The target was single-stranded DNA-binding protein.

Target sequence: MANLNKVMLIGNLTADPELRYTPSGQAVCDLRIAVNNKYKTQTGEWKEDPCFLNVTVWARQAEYCAEYLKKGRSIFVEGRLKMNTWTSKEGQKRTGYSVNAQTVQFLDAKGTGGGGHAAPSAEPPASDEPGPAPDNQSAGPDEEIPF

Starting nanobody, numbered sequentially along the chain: EVQLVESGGGVVQPGGSLRLSCAASGFTDSMSTSYWYRQAAGIERELIASITRNGGTYYVDSVKGRFTISRDNSENTMYLQMNSLRAEDTGLYYCAKLKPLPSPILRPDDPLPLVWGQGTLVTVSS

All structures and binding outcomes described here were predicted by computation, and none was measured.

The first trial made S32P in the binder's CDR1, where serine only grazed target E67. Predicted binding was reduced, and the starting design remained the current lead. The variant could not be placed on the target with confidence. Proline may have restricted the loop's shape, since so slight a contact hardly explained the loss.

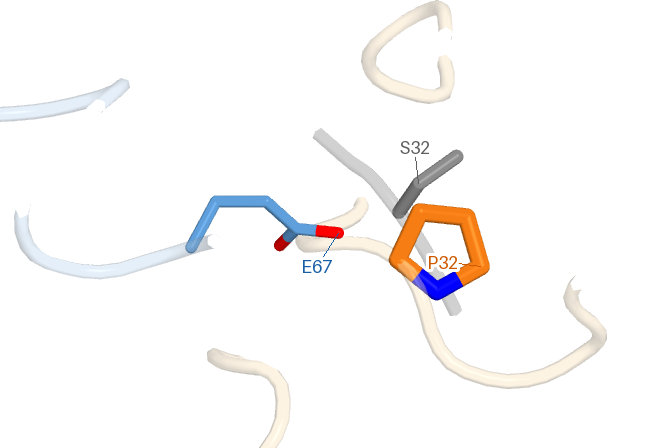
Binder mutation S32P near target E67, with the old side chain in gray, the new one in orange and the target in blue. The close-ups each come from a single predicted structure, whose polar contacts are dashed; the description keeps to bonds found in a majority of the models.

Trial 2 introduced L106P in CDR3. The leucine lay against target Q61, Y64 and F106, and shared a backbone hydrogen bond with target V104. The variant ranked worse, and no reliable binding arrangement emerged. Proline lacks both leucine's reach and a backbone amide hydrogen, so it could have disturbed the packing and the backbone pairing together.

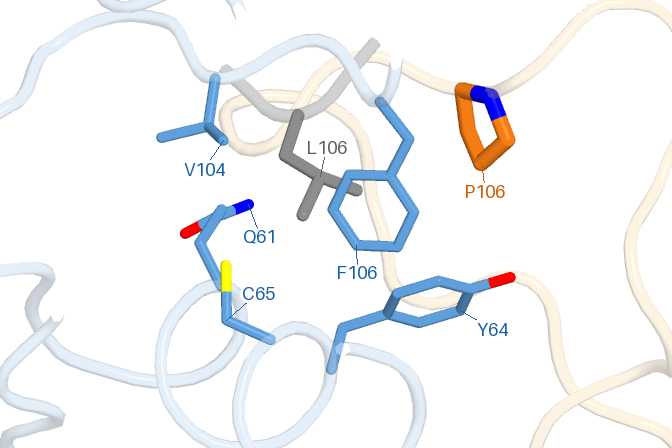
L106P laid onto the earlier design's pose, beside target Q61, Y64, V104 and F106.

Trial 3 combined K99W and P100Y in CDR3. The backbone of K99 hydrogen-bonded to target Y64, while P100 rested on target Y68. The pair was predicted to destabilize the complex, and the new contacts were uncertain. Two large rings may have crowded the target's tyrosines, or the loop may have needed proline's stiffness, but neither mutation was tested alone.

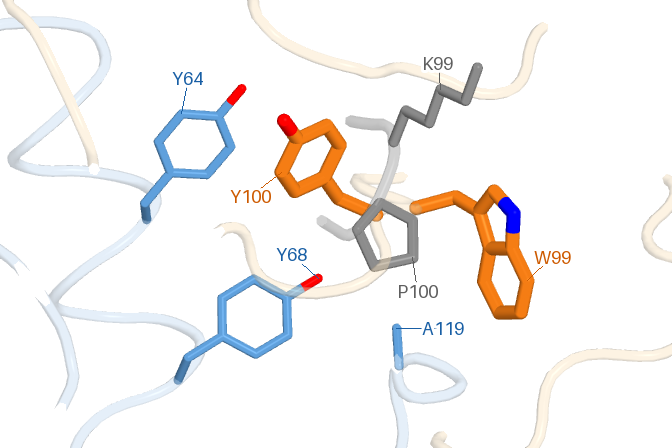
K99W and P100Y with target Y64 and Y68.

Trial 4 changed the same stretch with K99S and L101G. Both original residues hydrogen-bonded to target Y64 through their backbones. Predicted binding was reduced, with no dependable placement of the binder. Backbone bonds can in principle survive a substitution, but these smaller residues may have left the loop too flexible to present them.

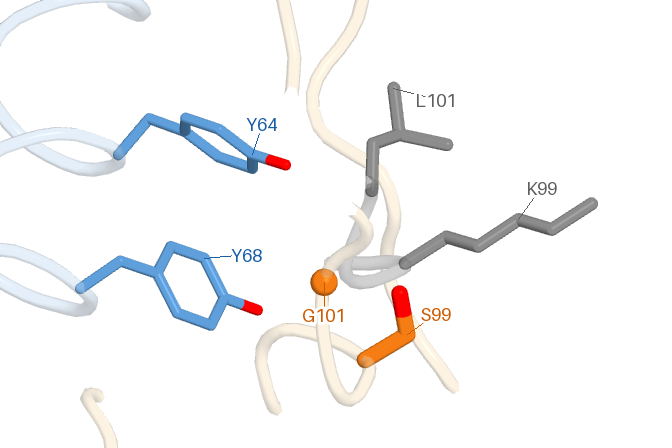
K99S and L101G with target Y64 and Y68.

Trial 5 paired P113E with L114P, farther along CDR3. P113 touched target Y64, whereas L114 had no consistent partner. This design ranked far better and became the current lead, carrying both mutations forward. E113 made no lasting contact, but P114 settled against target R60. Elsewhere, binder L47 met target Y21, binder L98 traded its contacts with target Y68 for packing against E63, and the backbone of binder L101 bonded to target Y68. Binder Y58 lost contact with target G25. Moving the proline by one position probably reshaped the loop and adjusted how the whole binder sat, although the gain could be credited only to the pair.

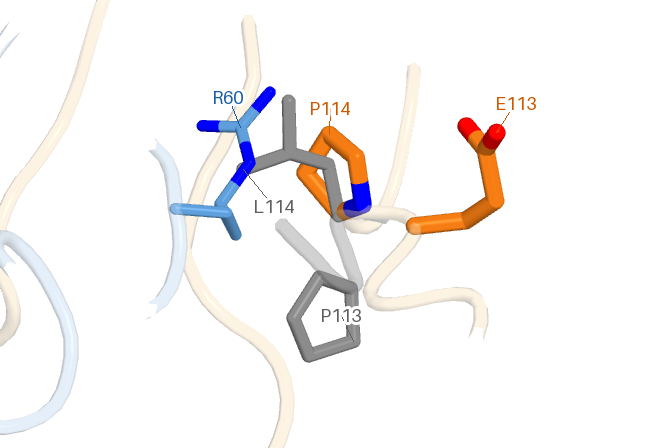
P113E and L114P near target R60, with the old binder laid onto the new pose.

Trial 6 made R53S in CDR2 and L98K in CDR3. R53 engaged target E67 through packing, a salt bridge and a hydrogen bond to its backbone, and L98 lay across E63, Y64 and E67 of the target helix. Predicted binding was reduced relative to the current lead. S53 still touched E67, and K98 took over the salt bridge while packing against E63 and Y64. However, binder T33 lost its hydrogen bonds to E67, and binder L112 lost its bond to target R60. A relocated positive charge apparently could not replace the original network.

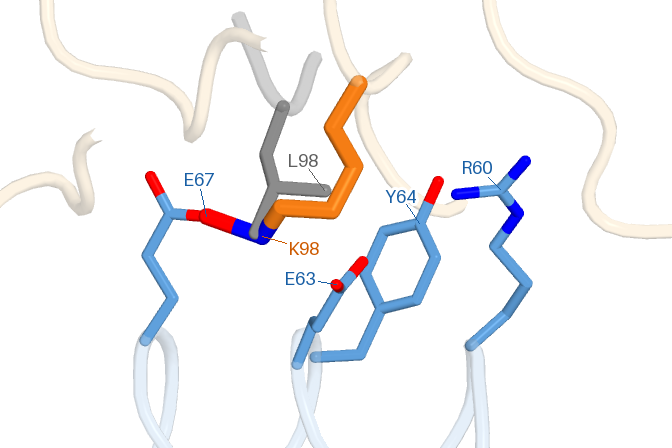
L98K among target R60, E63, Y64 and E67.

In trial 7, Y58W in CDR2 accompanied L106N. Y58 leaned on target Y21, while L106 packed against target Q61, Y64 and F106 and made backbone bonds to Q61 and V104. The design ranked far worse and had no trustworthy pose. Polar asparagine probably suited the aromatic surroundings poorly, though the larger tryptophan could also have contributed.

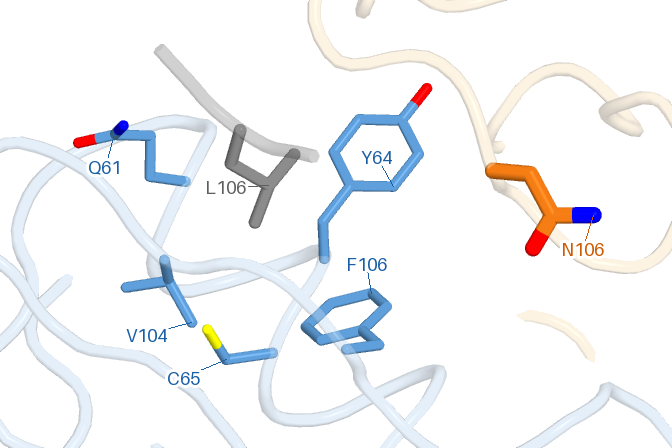
L106N laid onto the earlier design's pose, with target Q61, Y64, V104 and F106.

Trial 8 tested T52E in CDR2 with L98Y. T52 only brushed target L19, and L98 contacted target E63, Y64 and E67. The mutations were predicted to destabilize the complex greatly, and their contacts could not be assigned reliably. Tyrosine may have been too bulky against the helix, or the added glutamate unwelcome near an acidic surface.

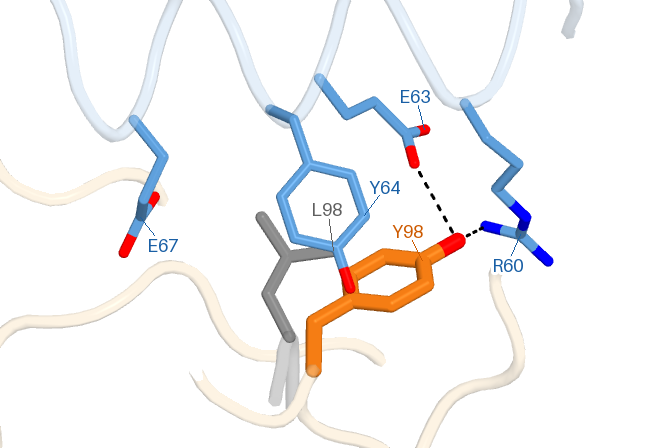
L98Y beside target R60, E63, Y64 and E67.

Trial 9 made the single CDR3 mutation R107S. The arginine hydrogen-bonded to target Q61 through its backbone. Predicted binding was sharply reduced. Serine lacked that bond and merely skimmed target Q105, while binder P108 left target Q102 and binder L112 lost its bond to target R60. These spreading losses suggested that arginine supported the loop's conformation, so a residue that bonds through its backbone may still need its side chain.

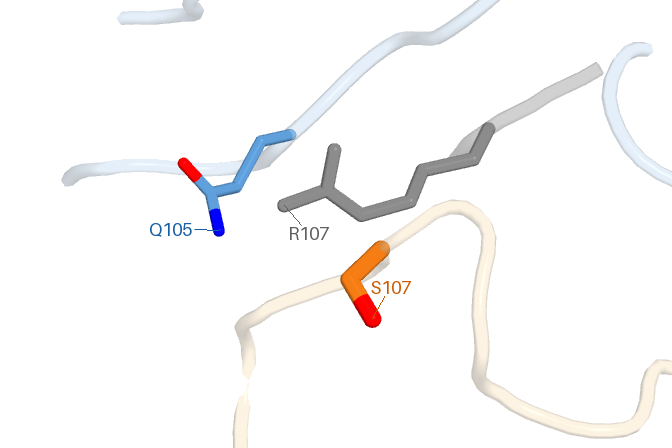
R107S near target Q105, with the old binder laid onto the new pose.

Trial 10 introduced L112I in CDR3. The leucine nestled against target R60, Q61 and Y64, with a backbone hydrogen bond to R60. The variant ranked worse. Isoleucine kept the R60 and Y64 contacts but no longer reached Q61, and hydrogen bonds from binder S50 to target Y21 and from binder R107 to Q61 disappeared. The two side chains have the same size, so the likely cause was shape, with isoleucine branching closer to the backbone.

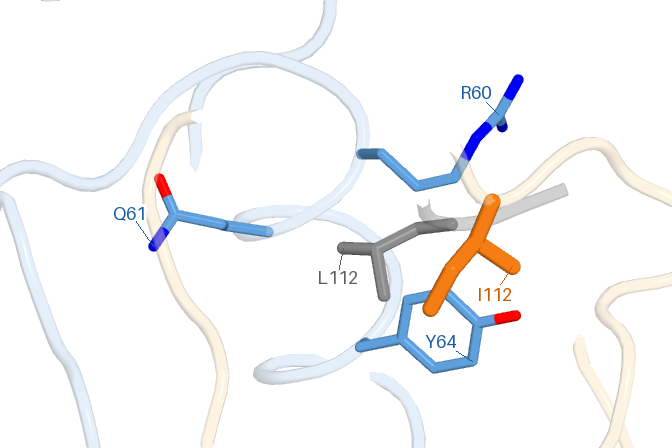
L112I with target R60, Q61 and Y64.

Trial 11 made L98G, removing the side chain that spanned target E63, Y64 and E67. This was predicted to destabilize the complex. Glycine kept only a faint contact with Y64, and the bond from binder L112 to target R60 was lost. Leucine probably supplied a well-sized nonpolar cover for the tyrosine ring and the carbon portions of the glutamates, a reading consistent with the earlier lysine and tyrosine variants.

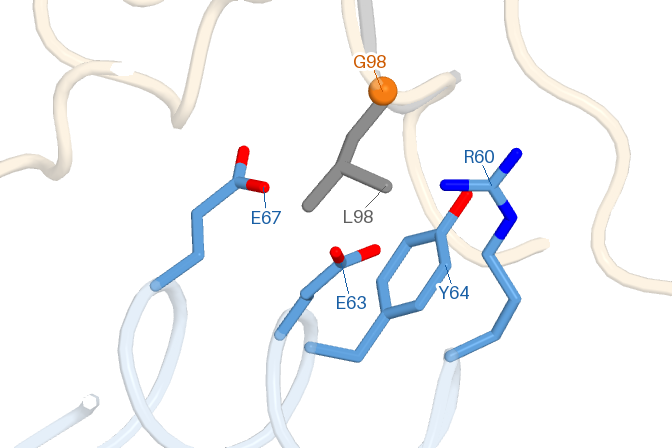
L98G beside target R60, E63, Y64 and E67.

Trial 12 applied L112G to the leucine that contacted target R60, Q61 and Y64. Predicted binding was greatly reduced. Glycine scarcely reached R60 and Y64, and its backbone bond to R60 was absent. Binder P111 moved against R60, but binder Y35, S50 and R107 lost their hydrogen bonds to target E63, Y21 and Q61, respectively. Leucine appeared to act as an anchor that also kept distant contacts aligned.

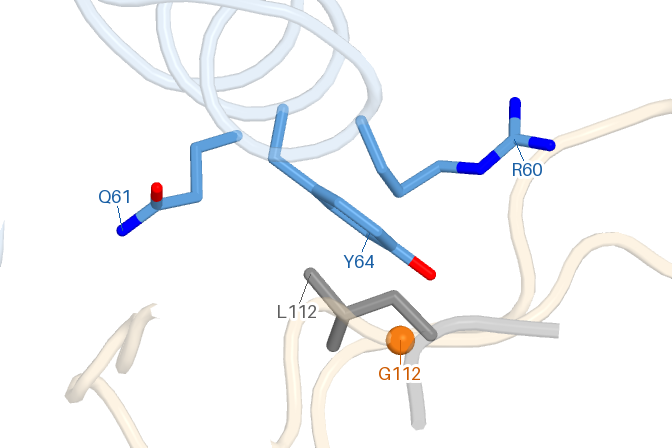
L112G with target R60, Q61 and Y64.

Trial 13 combined R53G and L112V, replacing the salt-bridge partner of target E67 and the leucine lying on target R60, Q61 and Y64. The result ranked worse. G53 hardly met E67, while V112 packed against R60 and Y64 without the Q61 contact or the backbone bond. As with isoleucine, the hydrogen bonds of binder S50 and R107 vanished. Valine was plausibly too short, but its effect could not be separated from the loss of arginine.

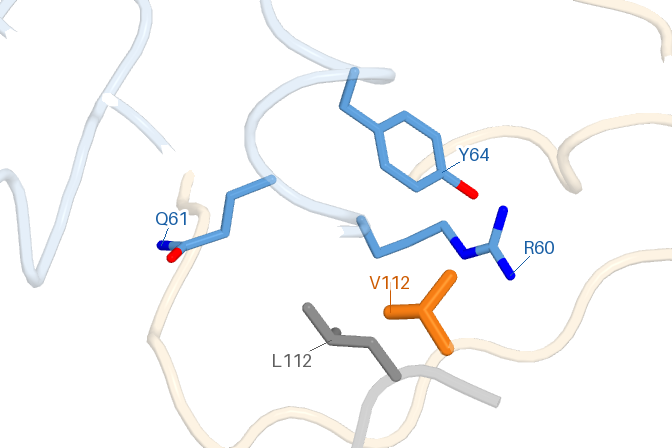
L112V with target R60, Q61 and Y64.

Trial 14 made P108R in CDR3, where proline rested against target Q102. Predicted binding was essentially unchanged, and the mutation was not kept. Arginine retained that packing, hydrogen-bonded to the backbone of target A101, paired its own backbone with Q102 and formed a salt bridge with target D142. Binder R107 meanwhile lost its bond to target Q61. That loss, or the removal of proline's rigidity, may have offset the added polar contacts.

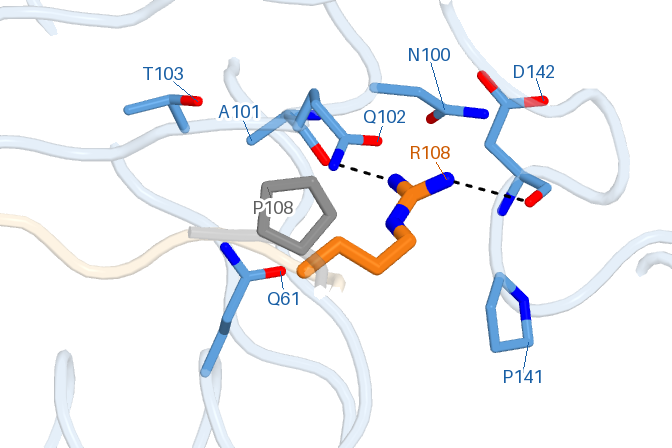
P108R with target Q61, A101, Q102 and D142.

Trial 15 introduced L106Y at the leucine that sat among target Q61, Y64 and F106 and paired with the backbone of target V104. The mutation was predicted to destabilize the complex severely, leaving no convincing pose. Tyrosine was probably too large or too polar at its tip. Together with the proline and asparagine variants, this pointed to a site closely matched to leucine.

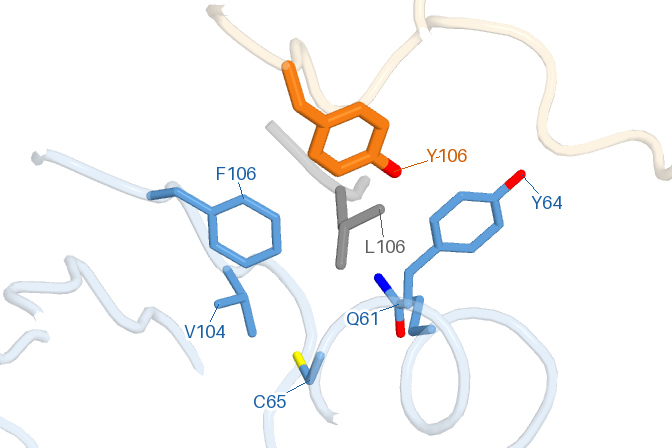
L106Y laid onto the earlier design's pose, among target Q61, Y64, V104 and F106.

Trial 16 paired S32P with the reversion P114L. S32 lightly touched target E67, and P114 lay against target R60. The design ranked worse. P32 remained a marginal contact, and L114 found no steady partner. Binder D110 gained a salt bridge with R60 and binder L112 reached target E63, but binder S50, R107 and L112 all lost hydrogen bonds. This fitted a useful role for P114 without proving it, because S32P alone had already reduced predicted binding in the starting design.

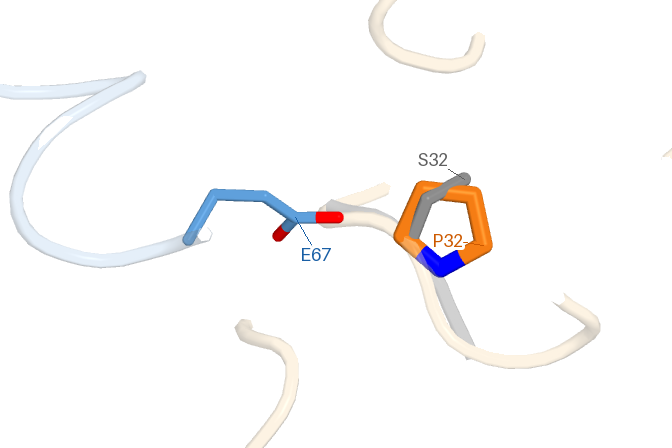
S32P beside target E67.

Trial 17 combined T52Y with the reversion E113P. T52 made only glancing contact with target L19, and E113 had no regular partner. Predicted binding stayed about the same, so the current lead was retained. Y52 packed against target L19 and Y21, while P113 made no steady contact. Binder L47 and S50 lost interactions with Y21, and binder L112 slipped off target Q61. Tyrosine may simply have exchanged one way of holding Y21 for another. Unless the mutations offset each other, glutamate at 113 mattered little.

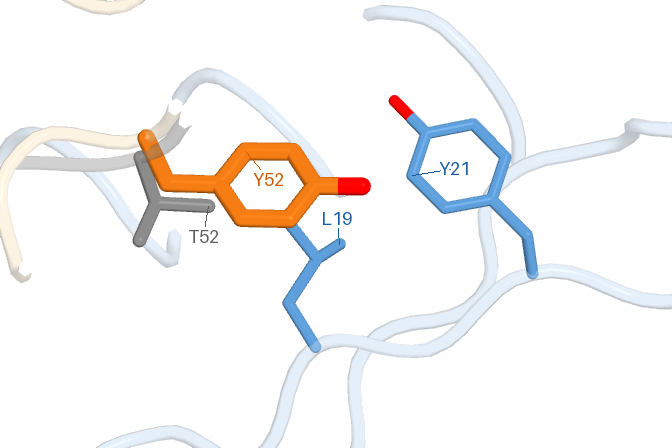
T52Y with target L19 and Y21.

Trial 18 made Y35A in CDR1, where tyrosine both packed against and hydrogen-bonded to target E63. Predicted binding was improved, and the variant became the current lead. Alanine had no persistent target contact, while the binder's framework residue L47 gained one with target G25. The contacts alone did not explain the improvement well. Removing the ring may have let the binder sit more comfortably, and an exposed hydrogen bond can be worth little when water is able to replace it.

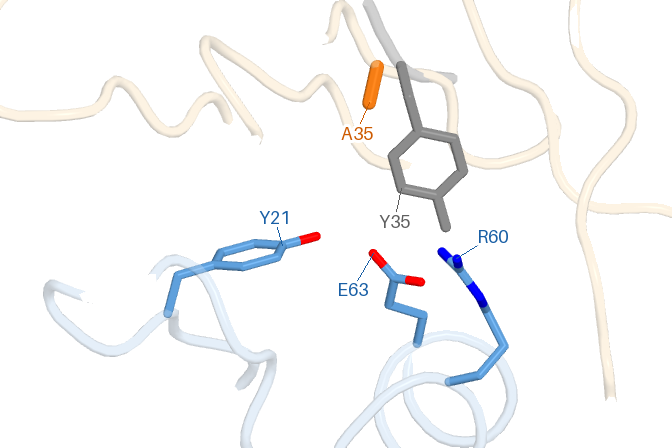
Y35A with target Y21, R60 and E63.

The best design overall carried Y35A, P113E and L114P. It ranked far better than the starting nanobody, and its interface was predicted with moderate confidence.

Final sequence: EVQLVESGGGVVQPGGSLRLSCAASGFTDSMSTSAWYRQAAGIERELIASITRNGGTYYVDSVKGRFTISRDNSENTMYLQMNSLRAEDTGLYYCAKLKPLPSPILRPDDPLEPVWGQGTLVTVSS

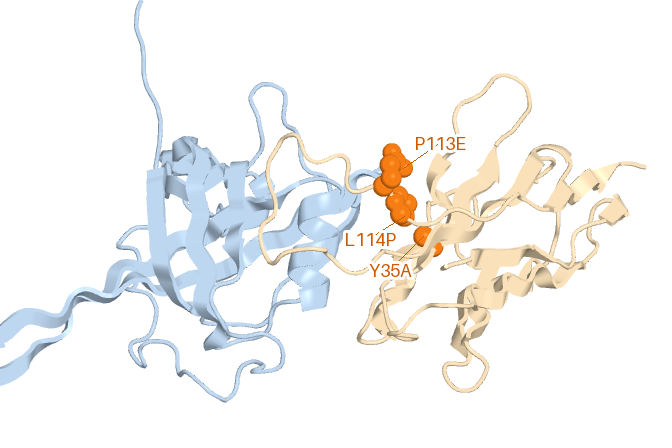
The whole final complex, with the target in pale blue, the binder in pale orange and the side chains changed by Y35A, P113E and L114P as orange spheres.

The predictions favored a binder whose CDR3 covered the target helix from R60 to Y68, centered on Y64, and paired with the neighboring target strand at V104 and F106. Leucine was preferred at binder positions 98, 106 and 112, where every variant tried ranked worse, even the one with isoleucine at 112. Arginine at binder position 107 and probably proline at 114 supported this arrangement, and the stretch from K99 to L101 was best left intact. Outside CDR3, the favored design held target E67 with the polar T33 and positively charged R53, met target Y21 with L47, S50 and Y58, and had a small alanine at position 35.

Binder positions 52, 108 and 113 appeared more tolerant, although extra contacts at 52 and 108 brought no predicted gain. The predictions argued against proline at binder position 32, against swapping the key leucines for smaller, polar or aromatic residues, and, less conclusively, against giving up R53.